# Mutating a minibinder against an Anaerocolumna XRE-family regulator

The target was a DNA-binding transcriptional regulator from Anaerocolumna with an XRE-family helix-turn-helix domain.

Target sequence, possibly one domain of the protein: MENRVKHLRKVLNLSQKDFGDVLGLRPNTISSIETGKNTLTEQNIKMICGAFQINENWLRNGTGEMYRKPPEIDELTRVVNEIVKSEDVFAKRFLIAYWNLSKENRTVISDFIDKLANNK

Starting binder sequence: MKKYRIILRIEIDKVDEDVEKLLKEENIRILHKGEKKSRIAKIIDIEEDDEEELYFKIALRGMKVTEKLREKGAKILEVYLNIVKLEN

Computed backbone of the complex, before any changes:
């Protein structure tokens, strides 16, 4: 497991400091993990796999693909990335307005939009 | 309540003195400083049981970061987010 942590860091071209910074860990913690002085905790494993899209079985056991595929609703994550990147003032204003609606009122808006699409 | 750690990675065109001050103020880490492209990251922790609410919170928090970077003259080249559900 520690060899694969070091391999991952090297593949990403990150120093121990930068790798730790992405995970919220100190560089000496990364060094201790890579040398086998410290065991990876369950939370550390989930952090590494989540932060870098790594298959947990690959990290733990060296089996399967190194990188996992994104979840089926990656469309939502992709859309969020585009919104965060975007300079579109209208899209931002729409999201803030929609967010400030109650869930009941959000449903009213979505039902109305559905009716427009179907009744035309 | 479910806890999530979001790792917001952003590629920007430059890290000059004004941008670097902002990064320190906002606890944003510099992963790599390049001549044409720099990589930075911010950790955002969110507690939320509802998945739609979670994604709205991520989007709003992320836009706040990219807006501040643009105000300091940085151009946003790419945005990546990784969502980690933390065990309770």
């Amino acid at each position: 497991m520690e060899n694969r942590v070091k391999h991952l860091r090297k593949v990403l071209n990150l120093s121990q400091k930068d790798f730790g910074d992405v995970l919220g860990l100190r560089p000496n913690t990364i060094s201790s993990i890579e040398t086998g002085k410290n065991t990876l905790t369950e939370q550390n494993i989930k952090m590494i796999c989540g932060a870098f899209q790594i298959n947990e079985n690959w990290l733990r056991n060296g089996t399967g693909e190194m990188y996992r595929k994104p979840p089926e609703i990656d469309e939502l994550t992709r859309v969020v990335n585009e919104i965060v990147k975007s300079e579109d003032v209208f899209a931002k204003r729409f999201l803030i307005a929609y967010w400030n609606l109650s869930k009941e009122n959000r449903t009213v808006i979505s039902d109305f939009i559905d009716k427009l699409a179907n009744n035309k | 309540m479910k806890k999530y750690r979001i790792i917001l990675r952003i590629e920007i065109d430059k890290v000059d003195e004004d941008v670097e001050k902002l990064l320190k103020e906002e606890n944003i880490r510099i992963l790599h400083k390049g001549e044409k492209k720099s990589r930075i990251a911010k950790i955002i922790d969110i507690e939320e049981d509802d998945e739609e609410e979670l994604y709205f919170k991520i989007a709003l928090r992320g836009m706040k970061v990219t807006e501040k970077l643009r105000e300091k003259g940085a151009k946003i080249l790419e945005v990546y987010l990784n969502i980690v559900k933390l065990e309770n």

Every structure and every effect on binding described here was computed rather than measured.

## Helix 2 and the binder's strands

The first mutant combined Ile58Thr in the binder's helix 2 with Asn82Ile/Val84Ile in strand 4, and its predicted affinity turned out about unchanged. Neither it nor the starting design could be placed reliably on the target, so there were no contacts to compare. The starting design remained the running best.

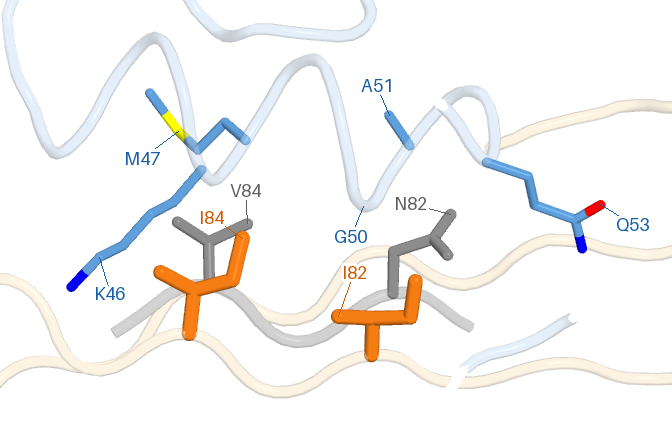
Val84Ile and Asn82Ile, old side chains in gray and new in orange, with target residues including Met47, Ala51 and Gln53 in blue. In every panel, a dashed line is a polar contact in that particular model; the discussion ignores those that don't recur across predictions.

With Glu51Gln, binding was likely to be comparable. Removing this negative charge from helix 2 left the binder's placement uncertain, and the mutation was not kept.

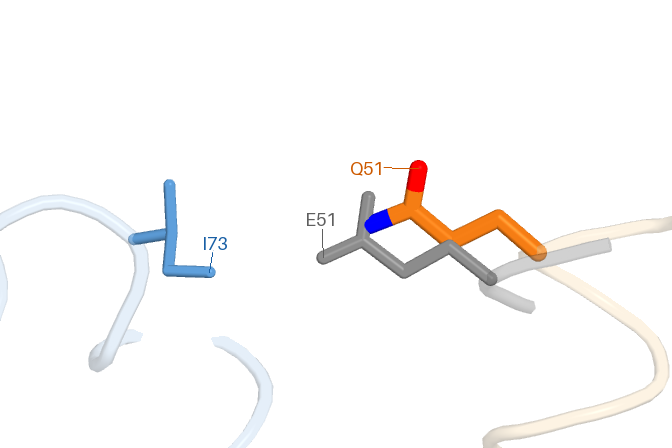
Glu51Gln with target Ile73.

Grafting Ala41Ile/Asn82Gln/Glu87Lys onto the running best improved its predicted grip, and a credible binding arrangement emerged. Binder Gln82, on strand 4, grazed target Ala51, Phe52 and Gln53, while binder Ile41 on strand 3 and Lys87 in a loop had no consistent partners. Glutamine's longer reach may have helped, but such light contacts hardly explained the gain. All three mutations were carried forward.

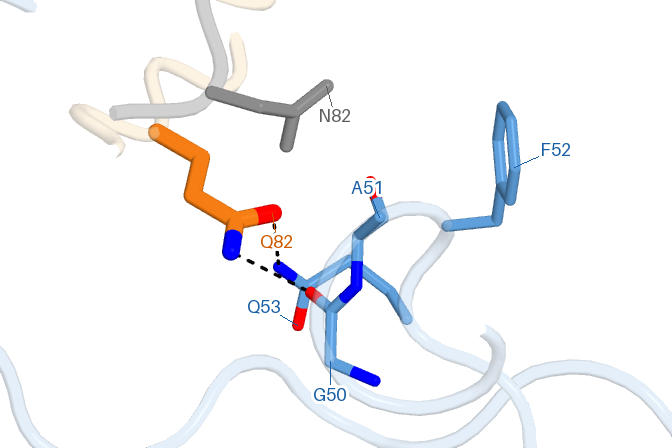
Asn82Gln with target Gly50, Ala51, Phe52 and Gln53.

Following Tyr55Phe/Arg70His/Leu81Lys, computed affinity decreased and the placement became unreliable again. On helix 2, binder Tyr55 had rested against target Leu76 and Val80, and binder Arg70 had hydrogen-bonded to the backbone of target Lys85 and Ser86. On strand 4, Leu81 had lain against target Val80 and Asn81. Histidine may have been too short for those bonds, and lysine too polar beside a valine, but neither effect was isolated. The mutant was dropped.

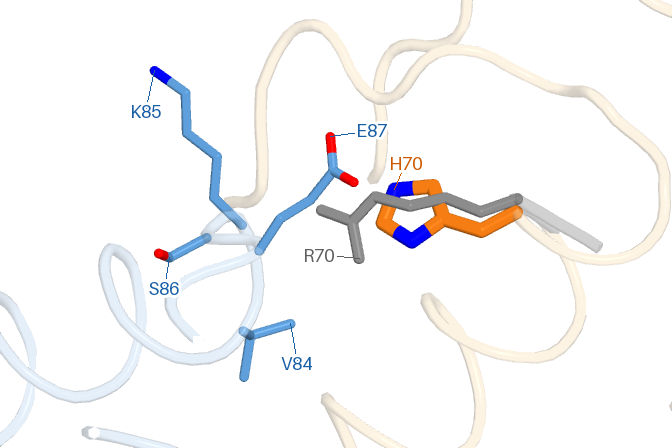
Arg70His, laid onto the earlier design's pose, with target Val84, Lys85, Ser86 and Glu87.

Leu8Tyr/Leu81Lys left the modelled hold far looser, with no dependable placement, and was also discarded. Binder Leu8, on strand 1, had only brushed target Val84. Both mutants containing Leu81Lys lost their placement, which cast suspicion on a charge at that position, although the bulky tyrosine could have contributed here.

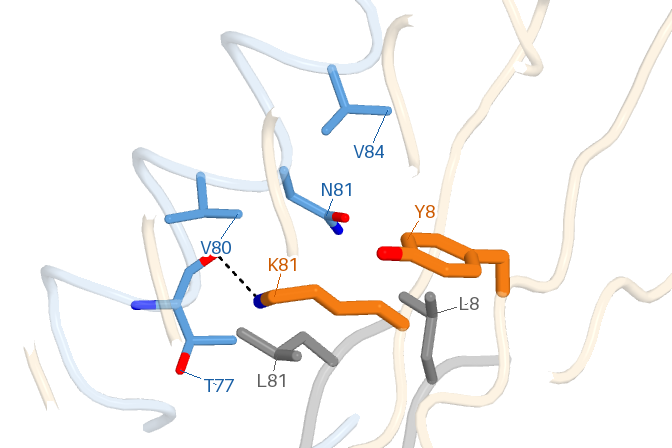
Leu81Lys and Leu8Tyr with target Thr77, Val80, Asn81 and Val84.

Predicted affinity following Arg5Lys/Leu81Val turned out higher, making this the running best. On strand 1, Arg5 had lacked a steady partner, whereas Lys5 hydrogen-bonded to the backbone of target Asn13 and leaned on target Leu14. Binder Val81 gave up leucine's packing but kept its backbone hydrogen bond to target Asn81, and valine generally suits a strand. Elsewhere, binder Ile41 reached target Tyr67 and binder Leu77 gained a backbone hydrogen bond to target Lys85, though binder Met63 lost target Leu95. Either mutation could have driven the gain.

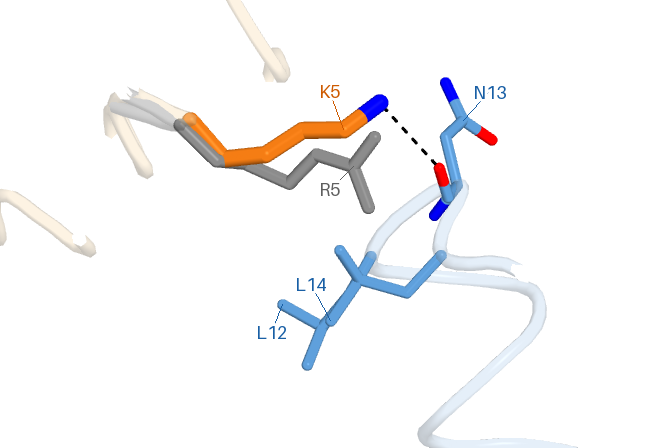
Arg5Lys, the old binder laid onto the new pose, with target Leu12, Asn13 and Leu14.

## Around target Trp99, Lys92 and Leu12

If Arg9Trp/Leu60Asn/Ile76Ser was made, binding was expected to be far poorer. On strand 1, Trp9 spread over target Tyr67, Lys69 and Pro70 but lost arginine's hydrogen bond to the backbone of target Arg68. Leu60 in helix 2 had touched target Trp99, and Ile76 in a binder loop had touched target Lys85; their small polar replacements held neither. Lost nonpolar packing plausibly outweighed anything the tryptophan added, and the mutant was set aside.

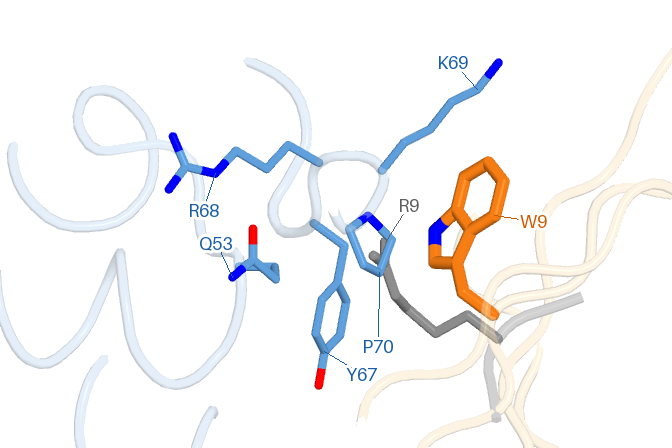
Arg9Trp with target Gln53, Tyr67, Arg68, Lys69 and Pro70.

Adding Ile43Leu/Glu52Lys/Glu67Asn to the running best loosened its predicted grip. On strand 3, Leu43 met target Leu12 and Asn13 just as isoleucine had. On helix 2, Lys52 gained a salt bridge to target Asp114, while neutral Asn67 lost the one to target Lys92. The new charge pair may have been worth less than the old, and none of the three was kept.

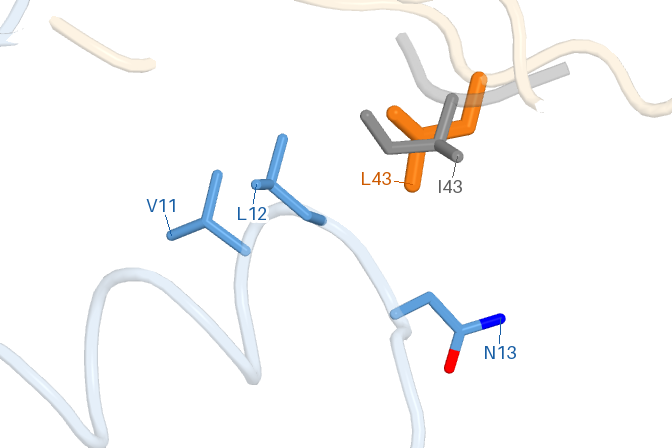
Ile43Leu with target Val11, Leu12 and Asn13.

After Thr66Arg/Glu78Val, computed affinity fell sharply and the binder could no longer be placed with confidence. Thr66 on helix 2 had nestled against target Val84 and hydrogen-bonded to its backbone, while Glu78 on strand 4 had formed a salt bridge with target Lys85. Arginine was perhaps too large for the first role, and valine had no charge for the second. The running best stood.

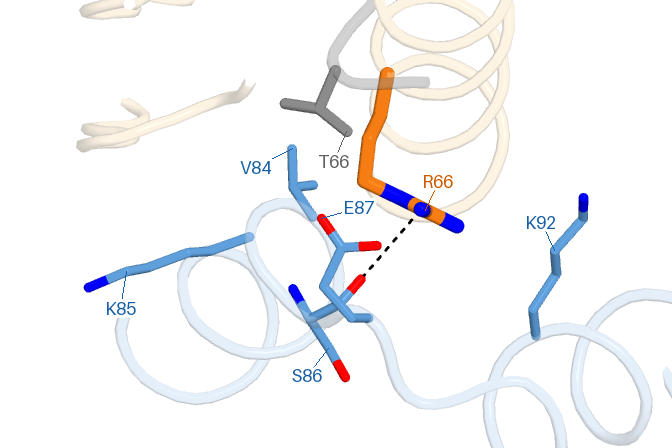
Thr66Arg with target Val84, Lys85, Ser86, Glu87 and Lys92.

Ile43Tyr/Lys57Ile left the modelled hold looser and was not retained. Binder Tyr43 kept its packing and added a hydrogen bond to the backbone of target Val11, and Ile57 on helix 2 still lay against target Trp99. Binder Leu31 and Ile41 both lost target Tyr67, while strand 2 gained contacts at target Lys10 and Val11. The larger ring may have shifted the sheet unfavorably, a reminder that an added hydrogen bond need not bring a net gain.

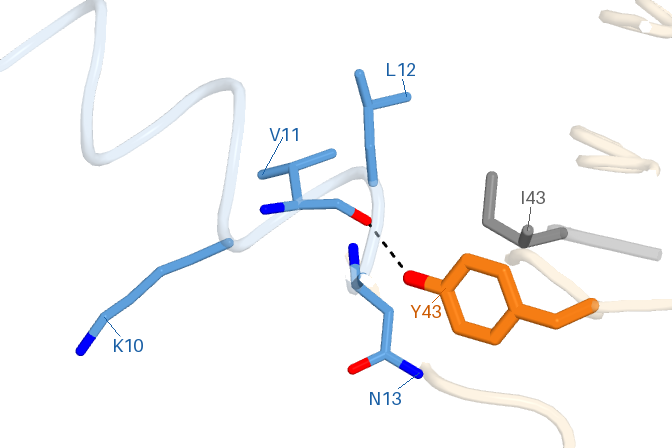
Ile43Tyr with target Lys10, Val11, Leu12 and Asn13.

Predicted affinity following Met63Ile/Val84Ile turned out higher, and both mutations joined the running best. On helix 2, Ile63 kept methionine's contacts with target Ile83 and Lys92 using a less flexible side chain. On strand 4, binder residue 84 exchanged target Val22 for Phe52, a good nonpolar partner for isoleucine. Val84Ile had also been in the first mutant, but with other mutations and no reliable placement, so the credit could not be divided.

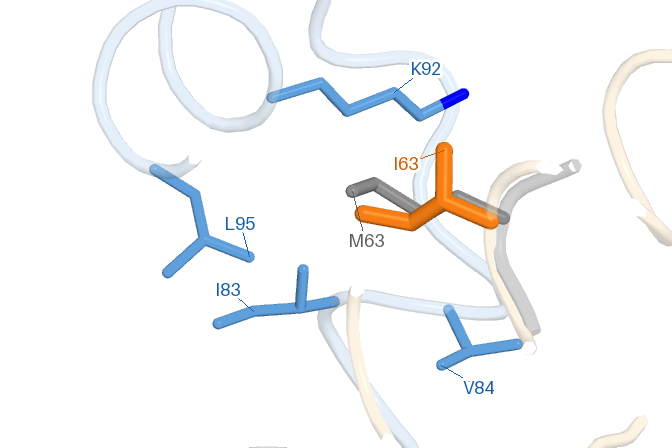
Met63Ile with target Ile83, Val84, Lys92 and Leu95.

## Strand 1 and the contact face of helix 2

With Lys5Arg/Ile7Ser/Gln82Glu, binding was likely to be far poorer, and the binder shifted on the target. Its Arg5 left target Asn13 and Leu14 for Leu23 and Met47, and its Ser7, also on strand 1, lost target Leu12. Binder Glu82 traded a hydrogen bond to the backbone of target Ala51 for a salt bridge with target Arg68, while binder Arg9 lost target Tyr67 and Arg68. The new contacts apparently could not replace the old arrangement, and the mutant was dropped.

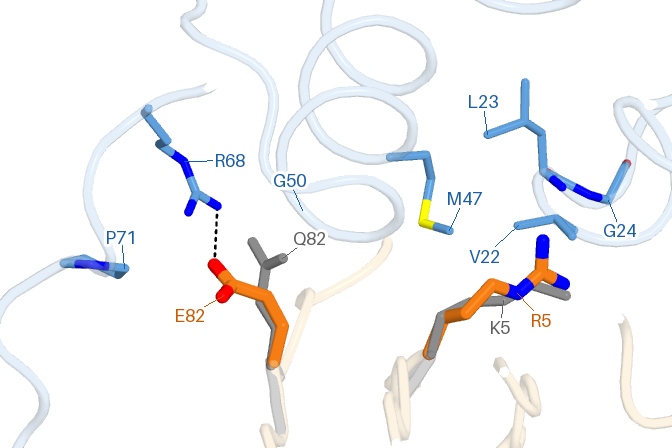
Lys5Arg and Gln82Glu, the old binder laid onto the new pose, with target residues including Leu23, Met47, Gly50 and Arg68.

Grafting Lys5Leu/Phe56Met/Glu67Tyr onto the running best loosened its computed grip. Binder Leu5 still touched target Leu14 but had no amine to bond with target Asn13. On helix 2, Met56 kept phenylalanine's partners, target Leu95, Tyr98 and Trp99, whereas Tyr67 lost the salt bridge to target Lys92. The bridge from binder Asp50 to target Lys103 also disappeared. These polar losses were a plausible cause, and nothing was carried forward.

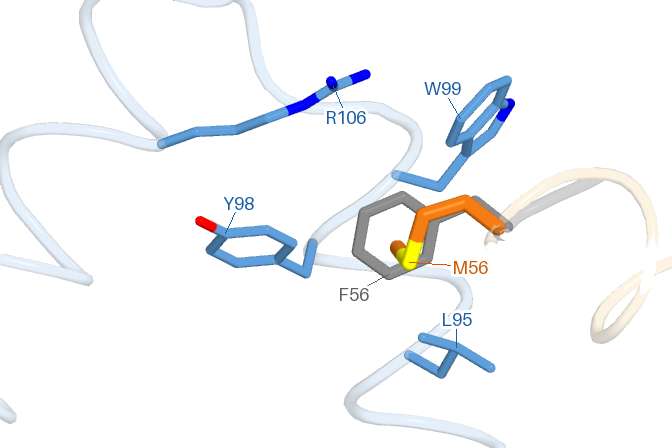
Phe56Met with target Leu95, Tyr98, Trp99 and Arg106.

Following Glu53Asn/Thr66Val, both in helix 2, predicted affinity decreased. Binder Asn53 stayed against target Trp99 but replaced salt bridges to target Lys103 and Arg106 with a hydrogen bond to the latter. Binder Val66, shaped like threonine but lacking its hydroxyl, touched target Val84 without bonding to its backbone, and binder Ile63 lost target Ile83. Either mutation could have been responsible, and neither was kept.

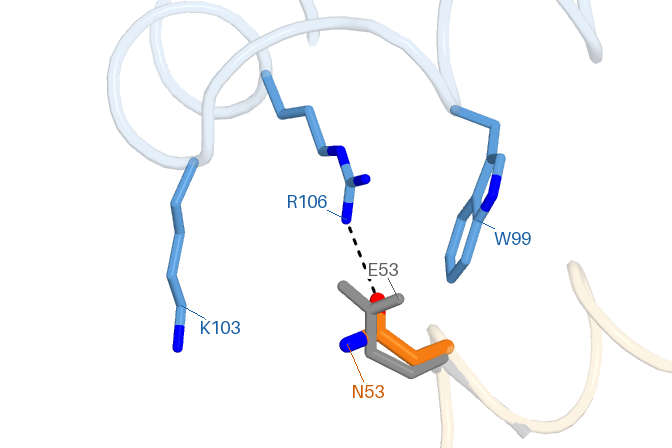
Glu53Asn with target Trp99, Lys103 and Arg106.

Lys57Gly/Glu67Gln/Leu77Phe left the modelled hold looser, so the running best was unchanged. Binder Gly57 scarcely reached target Trp99, and glycine also tends to destabilize helices. Binder Gln67 lost target Lys92. Phe77 on strand 4 lost the backbone hydrogen bond to target Lys85, which also slipped away from binder Ile76. Any of these losses could have mattered.

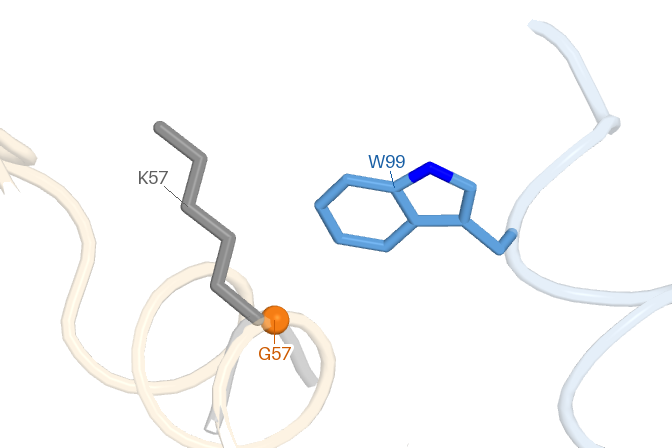
Lys57Gly with target Trp99.

Predicted affinity following Ile7Ala alone turned out higher, and this became the running best. Alanine only grazed target Leu12, which binder Ile84 now contacted. Binder Arg29 gained a hydrogen bond to the backbone of target Lys10, while binder Arg9 lost its bond to target Arg68. Trimming the side chain may have let the sheet settle more favorably. Serine, also small, had appeared here in a far poorer mutant, perhaps because of its polarity or the accompanying mutations.

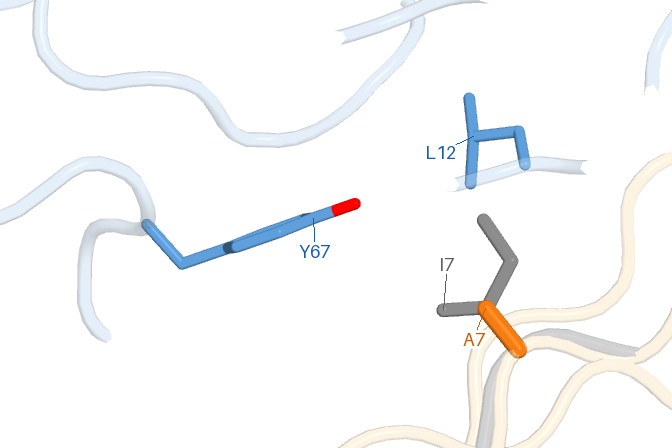
Ile7Ala with target Leu12 and Tyr67.

## Around target Lys92, Lys103 and Arg106

If Glu67Asp was made, binding was expected to be comparable, and glutamate stayed. The shorter acid preserved the salt bridge to target Lys92. Asparagine, tyrosine and glutamine had each lost that bridge in mutants predicted to bind less well, suggesting that charge mattered more than length, though none was tested alone.

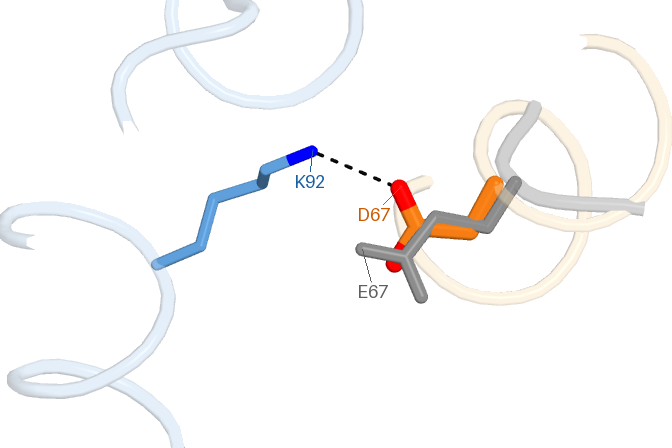
Glu67Asp with target Lys92.

Grafting Glu53Asn by itself onto the running best left its predicted grip about unchanged, and it was not adopted. The salt bridges to target Lys103 and Arg106 again gave way to a hydrogen bond, with contact to target Trp99 preserved. Those bridges therefore seemed dispensable, pointing to Thr66Val as the likelier cause of the earlier pair's decline, although that pair predated Ile7Ala.

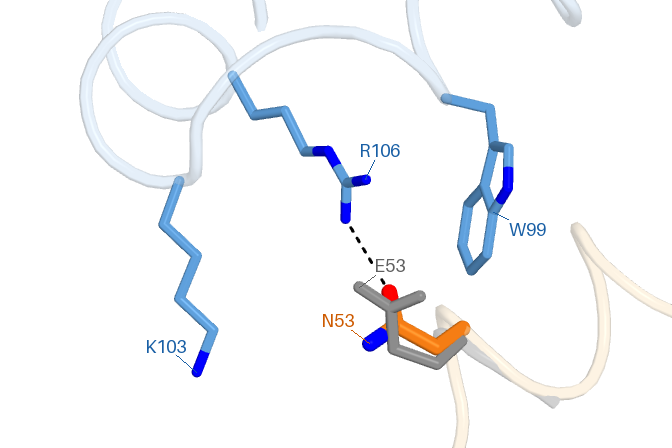
Glu53Asn with target Trp99, Lys103 and Arg106.

Following Lys3Arg/Glu53Asn, computed affinity was roughly maintained. Binder Asn53 behaved as before, and Arg3 on strand 1 formed a salt bridge with target Asp18 where lysine had lacked a regular partner. The bridge brought no evident benefit, perhaps because water competes well for surface charges. Neither mutation was kept.

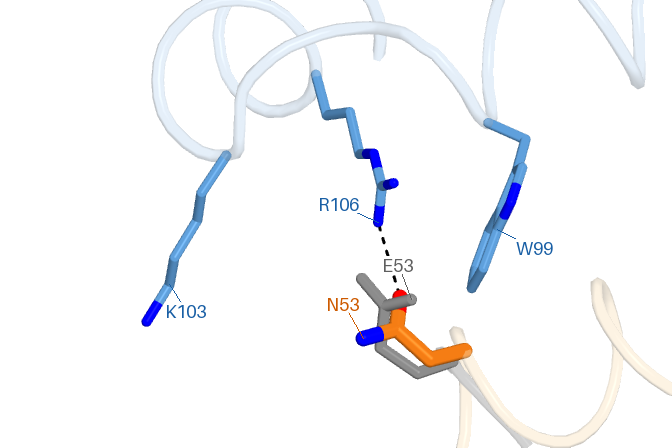
Glu53Asn, from Lys3Arg/Glu53Asn, with target Trp99, Lys103 and Arg106.

## The whole interface

The overall best design carried Arg5Lys/Ile7Ala/Ala41Ile/Met63Ile/Leu81Val/Asn82Gln/Val84Ile/Glu87Lys. It was predicted to bind far better than the starting design, with a confidently modelled interface.

Final binder sequence: MKKYKIALRIEIDKVDEDVEKLLKEENIRILHKGEKKSRIIKIIDIEEDDEEELYFKIALRGIKVTEKLREKGAKILEVYVQIIKLKN

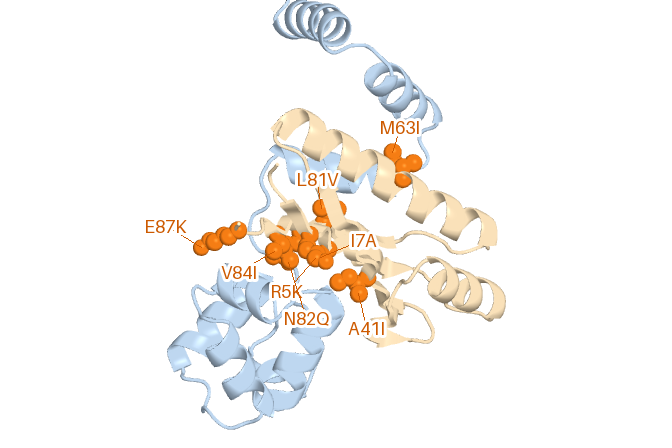
The final complex, target in pale blue and binder in pale orange, with side chains that differ from the start as orange spheres.

On helix 2, the predictions favored aromatic and aliphatic side chains: binder Tyr55 against target Leu76 and Val80, binder Phe56 and Leu60 around target Leu95 and Trp99, and binder Ile63 against target Ile83. Beside these, they favored hydrogen-bond donors, binder Thr66 and Arg70, facing the target backbone from Val84 to Ser86, and an acid at binder position 67 for target Lys92. Binder position 53 did not need its charge.

On the sheet, they favored a small alanine at binder position 7, valine at 81, and isoleucines at 41, 43 and 84 covering target Val11, Leu12, Phe52 and Tyr67. Binder Lys5 and Gln82 bonded to the target backbone, and binder Glu78 paired with target Lys85.

The predictions argued against lysine at binder position 81, small polar residues at 60 and 76, and replacing the threonine at 66 or neutralizing 67, although each warning rested on combined mutations. A new salt bridge or hydrogen bond did not guarantee better predicted binding, especially when established contacts were lost along the way.